Tuning a minibinder against a PfkB-family protein

The starting design is a 64-residue minibinder that lays two helices across a mostly helical surface of its target, a carbohydrate kinase PfkB domain-containing protein from Bacillales. All structures and binding effects here are predicted by computation, not measured in a laboratory.

Target: MVDIVTLGETMGLLMPPNMQGKFKNAEQVVKNIGGAESNFAIGVSRLGQKVAWLSKLGNDPIGEEILYRLNGEKVNTEHVIITDLAPTGLMLKEKTFKGDPKVFYFRHHSAASTFRKEELNEDIIKEAKILHLTGITPSLSDACRELVVHAIMIAKENGVKVSFDPNIRLKLWSEQQARETILPLLKYVDYFFPGISEGHLLLNDNSLSPEQVIEAFLNLGVGRVILKLGPEGCVTADKWNRFYCKGYKVEEVDSVGAGDGFCAGYVSGVLKGLHHEECALLANAVGAMAVSQPGDYDALPTWHEVQQFLGEVEILTR

Starting design: MIKFLSPEFWKLYFEFNKEADKYFRKYLKEREKGGEDFNESASDAFYKFFESTREFWRKFRKRR

This is the structural model for those sequences.
Amino acid sequence: MVDIVTLGETMGLLMPPNMQGKFKNAEQVVKNIGGAESNFAIGVSRLGQKVAWLSKLGNDPIGEEILYRLNGEKVNTEHVIITDLAPTGLMLKEKTFKGDPKVFYFRHHSAASTFRKEELNEDIIKEAKILHLTGITPSLSDACRELVVHAIMIAKENGVKVSFDPNIRLKLWSEQQARETILPLLKYVDYFFPGISEGHLLLNDNSLSPEQVIEAFLNLGVGRVILKLGPEGCVTADKWNRFYCKGYKVEEVDSVGAGDGFCAGYVSGVLKGLHHEECALLANAVGAMAVSQPGDYDALPTWHEVQQFLGEVEILTR
Amino acid sequence: MIKFLSPEFWKLYFEFNKEADKYFRKYLKEREKGGEDFNESASDAFYKFFESTREFWRKFRKRR
């Protein structure tokens, strides 16, 4: 029995171990995994929550590694589908001497992109408390778009809360596709985690203030908006109340996975019975800790580490 | 011309959202009946949810 269910694509990651950077010149590679929903799952698991990750993987060594690493984080993978018909997705990174790393995807027709709504284990969702989804999953294929809509329908019919992080990747779909897919679902979303620029994108208006973005999403039917403001923190809001949570001042090292960690902190707070203001504080803390260290999910804290961080920050601000 | 987030937008969005919700709920109801004929009815309701969404947004693409 798990309290949180999430679903999406996790990929193998390969990169050269040295600073010379180019993949074609490397004789060795370092391997890892990455995916927004699995990062979230690891995050809530490290915070003490019981979580399941649903996906479809190829019958290949990359799929095996994904399961191995997630099981090591106590993420339930019992209902992950293994197929012989498509490979697990893969991404290559190469560092350049002069610039940001380049990422190359081999995820077209990946096993996860073929995950159909008819293949979804509905019982694990019906028995959960929260279904967490991102906008990445519906951008992968028509099948995944249908899967996300179906999962939301099952959750809402069974009183399961829906958590949604837009996590918009314009490399995967157009702004119009994102609007057409995400906006109609918002009336079914209980916790919505847009960044300010994602709010502007979805609402097609770059001039909107944070309050105008919040009001628009609430009018579109979202139960609670948790507006991410980056270093400035966040605002958690429903129709009656707003609470601004100031960001923690930390040195930013790597922002990958910070948004996933933010969502993990907030959702964990909800399940711990914290008030929404405390959930926002926890979310900010997890996000701040994630950006202050390298790695997609490696920097995501345990519950003990978050408590220690909060104690240290309070002492320093005295 | 219908401006995004205008009073006219909200009226149309509310009407569309009500229709889309109808298909959302019909899908769940038809799935519970079982059988192949009911699965086809559920499938029709599911895709009508998507079709109503696409029709709504098609109107706004013309305004460009």

Residues cited with numbers above 100 are the target's; the rest are the binder's. Phe24, Phe46 and Phe49 gather around Met153, Trp10 rests on Leu220, and Trp57 lies against Leu183. Salt bridges join Arg31 to Glu122 and Arg61 to Glu180. Each step mutates the best design so far and is judged against it.

Problem 1. What does Asp21Leu/Arg31Glu do in helix 1?

Solution. It is predicted to bind far worse and is dropped. No reliable pose emerges, but leucine cannot keep Asp21's hydrogen bond to Tyr188, and Glu31 would probably repel Glu122.

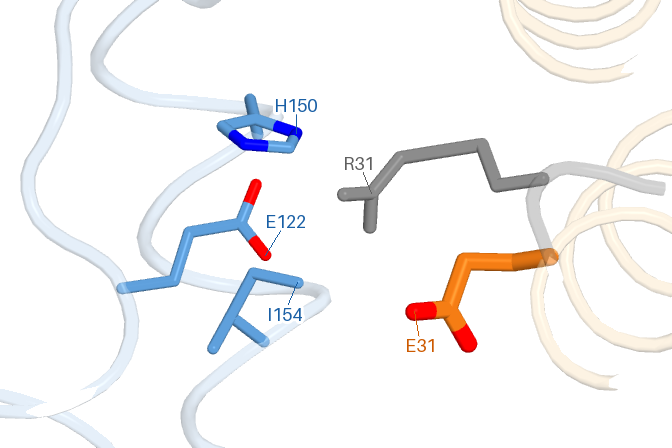
Arg31Glu overlaid on the earlier pose near Glu122, with the old side chain gray, the new orange and target residues blue. In every panel, a dashed line is a polar contact in that particular model; the text goes by what most predictions agree on, which may be fewer bonds.

Problem 2. How does Phe24Met/Phe50Asp, one mutation per helix, fare?

Solution. The predicted effect is positive, and both are kept. Met24 holds Met153 while giving up Lys156 and Tyr188. Asp50 trades packing for a salt bridge with Arg145, which may outweigh its closeness to the negative Glu146.

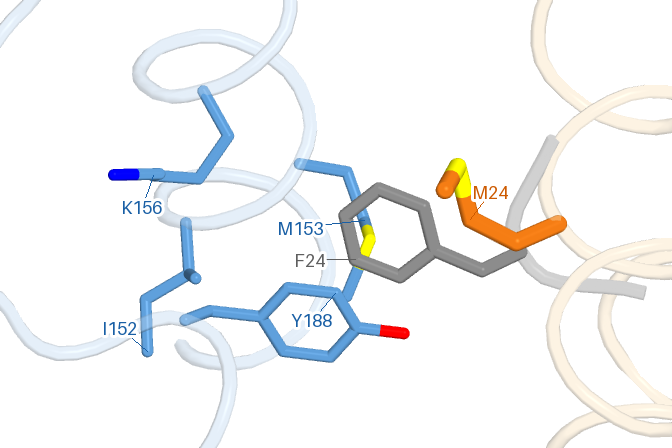
Phe24Met beside Met153, Lys156 and Tyr188.

Problem 3. What follows from Ala20Val/Leu28Pro in helix 1?

Solution. The pair is expected to hurt badly and is discarded. Ala20 only grazed Lys187, while Leu28 lay against Glu157. The variant cannot be placed confidently, plausibly because proline disrupts the helix.

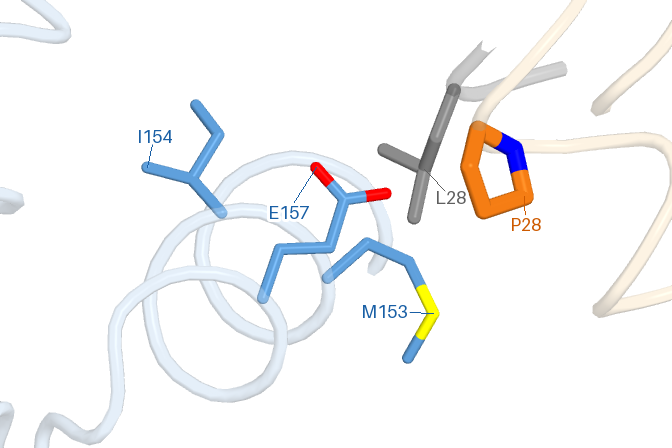
Leu28Pro near Met153 and Glu157.

Problem 4. What about Leu5Asn/Asp21Thr/Phe49Gln/Phe60Trp, spanning the opening loop and both helices?

Solution. Predicted binding is far worse, so none is kept. Asp21 had bonded to Lys187 and Tyr188, and Phe49 had covered Val149 and Met153; the other two made little contact. Either loss could matter, but there is no dependable pose to inspect.

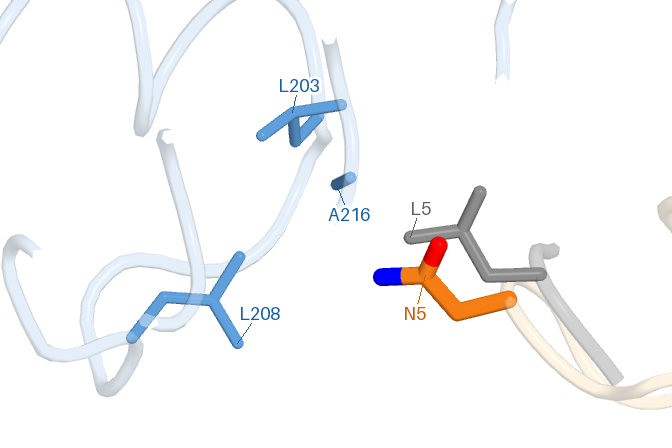
Leu5Asn overlaid on the earlier pose near Leu203, Leu208 and Ala216.

Problem 5. How does Phe4Val/Lys62Val, in the terminal loops, compare?

Solution. It is predicted to bind worse and is set aside. Phe4 reached Leu183 and Leu203, whereas the smaller valine only brushes Leu203. Val62's packing against Asn204 apparently fails to compensate.

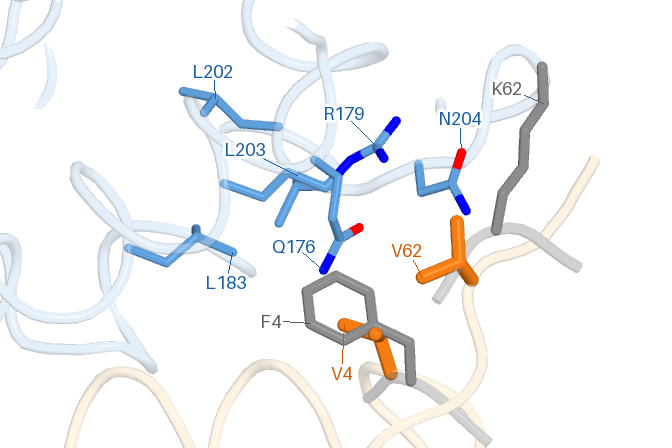
Phe4Val/Lys62Val around Leu183, Leu203 and Asn204.

Problem 6. What does Leu28Ile/Phe46Leu do across the two helices?

Solution. The predicted effect is strongly negative, and both are dropped. Phe46 had spanned Lys117, Glu146 and Val149. Leucine may cover that surface poorly, and branched isoleucine suits helices less well, but no trustworthy pose confirms either idea.

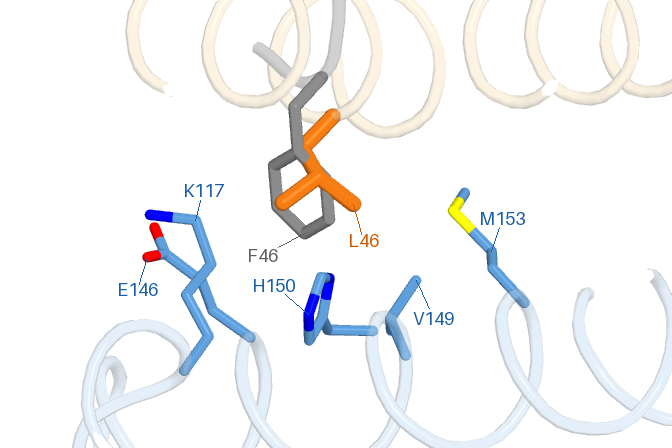
Phe46Leu among Lys117, Glu146 and Val149.

Problem 7. What comes of Arg54Lys/Arg64Gln, in helix 2 and the tail?

Solution. It is expected to help and carries forward. Arg54 sat near the positive Arg145, while Lys54 has no steady contact, perhaps easing repulsion. Position 64 stays free, and Phe4 exchanges Leu203 for Arg179 and Asn204.

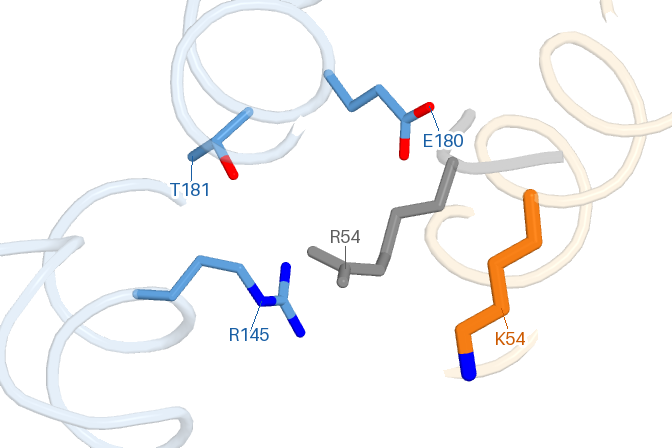
Arg54Lys near Arg145 and Glu180.

Problem 8. How does Phe9Tyr/Ala20Pro in helix 1 fare?

Solution. This variant is predicted to bind much worse and is abandoned. It has no convincing pose. Proline near Lys187 probably distorts the helix, though adding a hydroxyl to Phe9, which touched Leu220, could contribute.

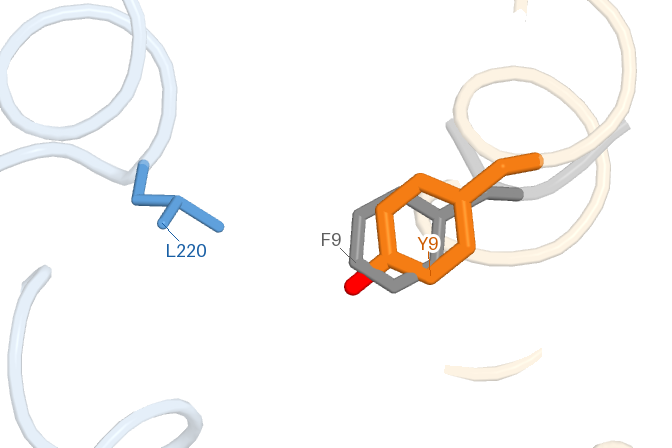
Phe9Tyr beside Leu220.

Problem 9. What is the effect of Asn17Met/Arg61Thr, in helix 1 and the tail?

Solution. The predicted effect is negative, so neither stays. Met17 touches Lys187 and Tyr188 but loses asparagine's hydrogen bonding to Lys187. Thr61 bonds to Gln176 and touches Arg179, forfeiting the Glu180 salt bridge. The original polar pairings seem more valuable.

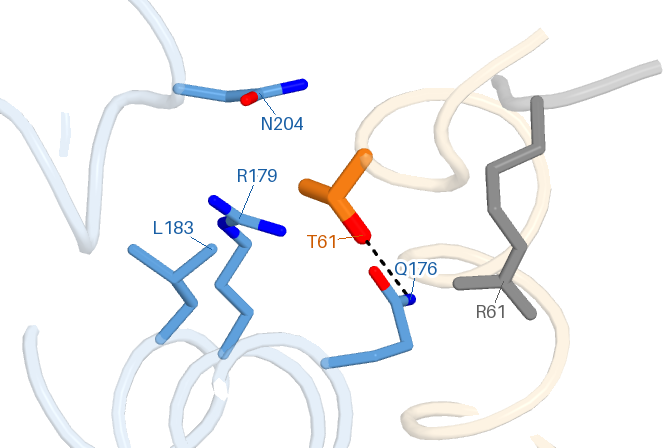
Arg61Thr near Gln176 and Arg179, with the old binder overlaid on the new pose.

Problem 10. What does Trp10Asn/Met24Tyr/Glu32Arg/Phe46Leu do along the helices?

Solution. The set is expected to hurt greatly and is rejected. Tyr24 hydrogen-bonds to His150 and Arg32 pairs with Glu157, but Asn10 and Leu46 scarcely reach the target. Losing aromatic packing on Leu220 and around Val149 likely outweighs those gains.

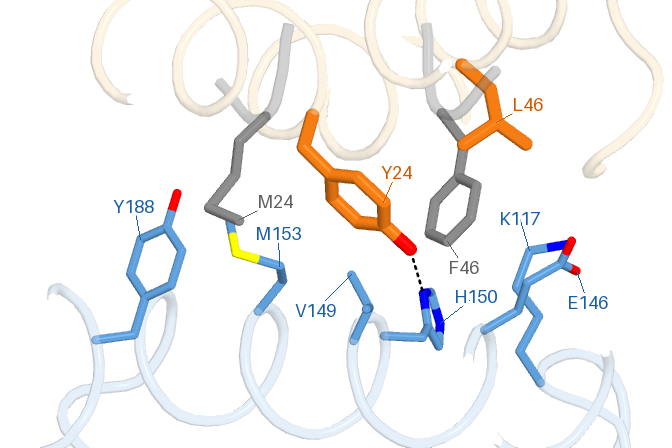
Met24Tyr/Phe46Leu around Val149, His150 and Met153.

Problem 11. How does Leu5Ile/Trp57Ser, in the opening loop and helix 2, compare?

Solution. It is predicted to bind far worse and goes no further. Ser57 retains tryptophan's hydrogen bond to the Glu180 backbone but loses Leu183 and Pro184. Ile5 leaves Ala216, and the binder shifts. Nonpolar coverage appears to matter more than that bond.

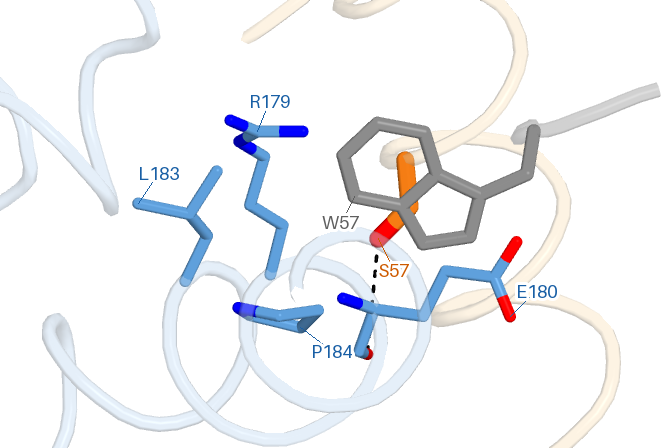
Trp57Ser beside Glu180, Leu183 and Pro184.

Problem 12. What follows from Trp10Glu/Phe49Leu, one in each helix?

Solution. A large negative effect is predicted, and the pair is dropped. The binder's placement becomes uncertain, possibly because it loses the rings that covered Asn219 and Leu220 at one site and Val149 and Met153 at another.

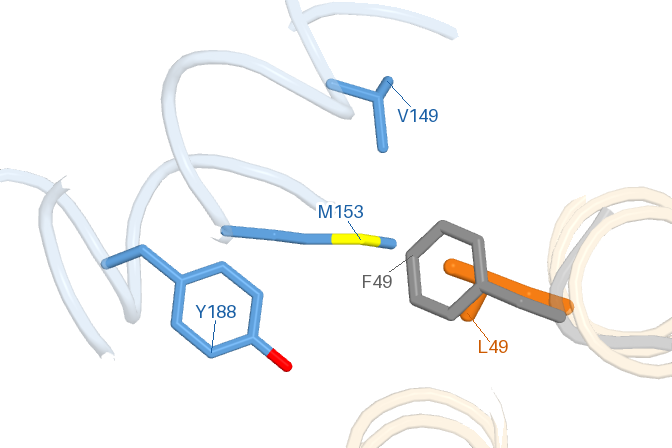
Phe49Leu near Val149, Met153 and Tyr188.

Problem 13. What about Tyr47Asp/Trp57Phe in helix 2?

Solution. It is predicted to bind better and becomes the best design so far. Phe57 loses the backbone hydrogen bond but still covers Glu180, Leu183 and Pro184 and adds Arg179, suggesting a ring is enough. Position 47 has no steady contact either way, while Leu5 gains Leu203 and Leu208.

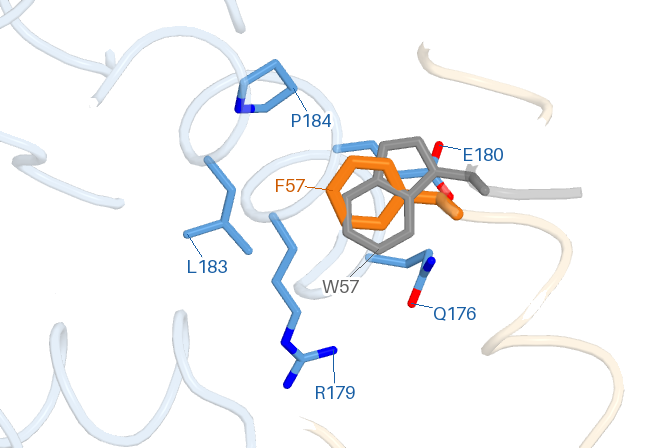
Trp57Phe against Arg179, Glu180, Leu183 and Pro184.

Problem 14. How does Phe4Trp/Glu32Arg/Ser43Leu/Asp50Leu fare across the opening loop and helices?

Solution. Together they are expected to help, and all are kept. Arg32 turns a like-charge encounter with Glu157 into a salt bridge. Leu50 gives up Arg145 but rests against Glu146 without repelling it. Trp4 keeps Phe4's partners except Leu203, and Leu43 just grazes Lys117. Charge relief is a plausible cause, though no mutation is isolated.

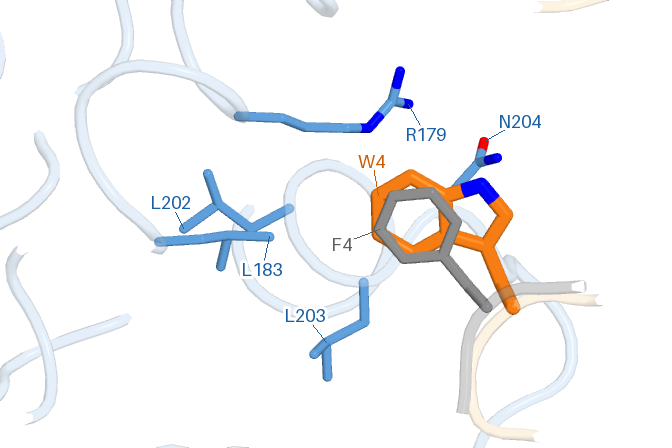
Phe4Trp beside Arg179, Leu183 and Asn204.

Problem 15. What does Arg25Asn/Thr53Gly, one per helix, do?

Solution. The predicted effect is about neutral, so neither is adopted. Position 25 stays off the interface, and Gly53 loosens the contact with Pro184. Arg58 replaces Arg61 as Glu180's partner, so gains and losses may balance.

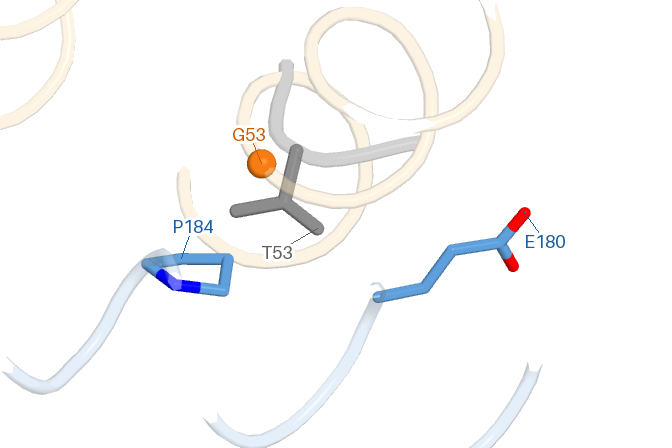
Thr53Gly near Glu180 and Pro184.

Problem 16. What comes of Leu5Ser/Trp10Leu, in the opening loop and helix 1?

Solution. The pair is expected to hurt and is left out. Leu5 had met Leu203 and Leu208, and Trp10 had covered Asn219 and Leu220. Both smaller replacements merely skim Asn219, which suggests that lost packing is the cost.

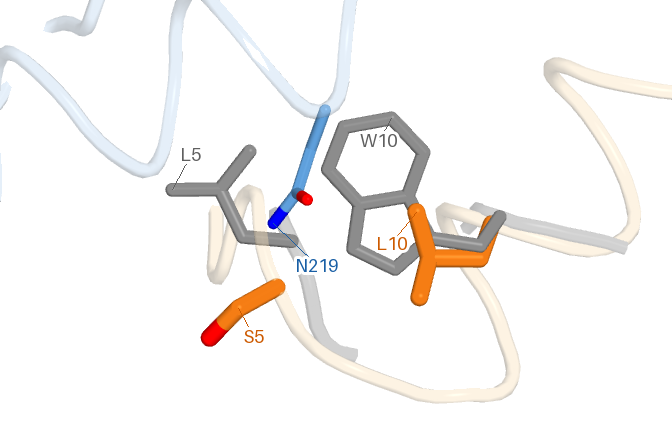
Leu5Ser/Trp10Leu near Asn219, with the old binder overlaid on the new pose.

The best design overall comes from step 14 and is predicted to bind far better than the start, with a confidently modelled interface. It carries Phe4Trp/Phe24Met/Glu32Arg/Ser43Leu/Tyr47Asp/Phe50Leu/Arg54Lys/Trp57Phe/Arg64Gln.

Final design: MIKWLSPEFWKLYFEFNKEADKYMRKYLKERRKGGEDFNESALDAFDKFLESTKEFFRKFRKRQ

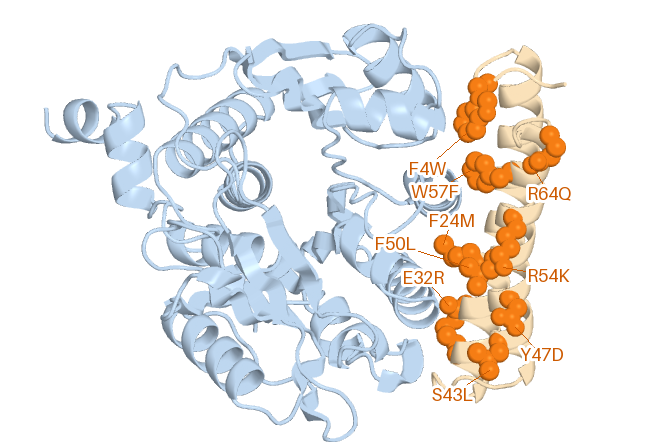
The final complex, with the target pale blue, the binder pale orange and mutated side chains as orange spheres.

The predictions favor broad nonpolar coverage of this target: Phe46 and Phe49 over Val149 and Met153, Met24 alongside, aromatic rings at binder positions 4 and 57 around Leu183, Trp10 on Leu220, and Leu5 by Leu203. Around these they favor matched polar partners: Asn17 with Lys187, Asp21 with Lys187 and Tyr188, and arginines at 31, 32 and 61 facing Glu122, Glu157 and Glu180.

They disfavor prolines in helix 1, like charges across the interface, and smaller nonaromatic residues at positions 4, 10, 46, 49 and 57. Because every step combines mutations, each single-position preference remains an inference.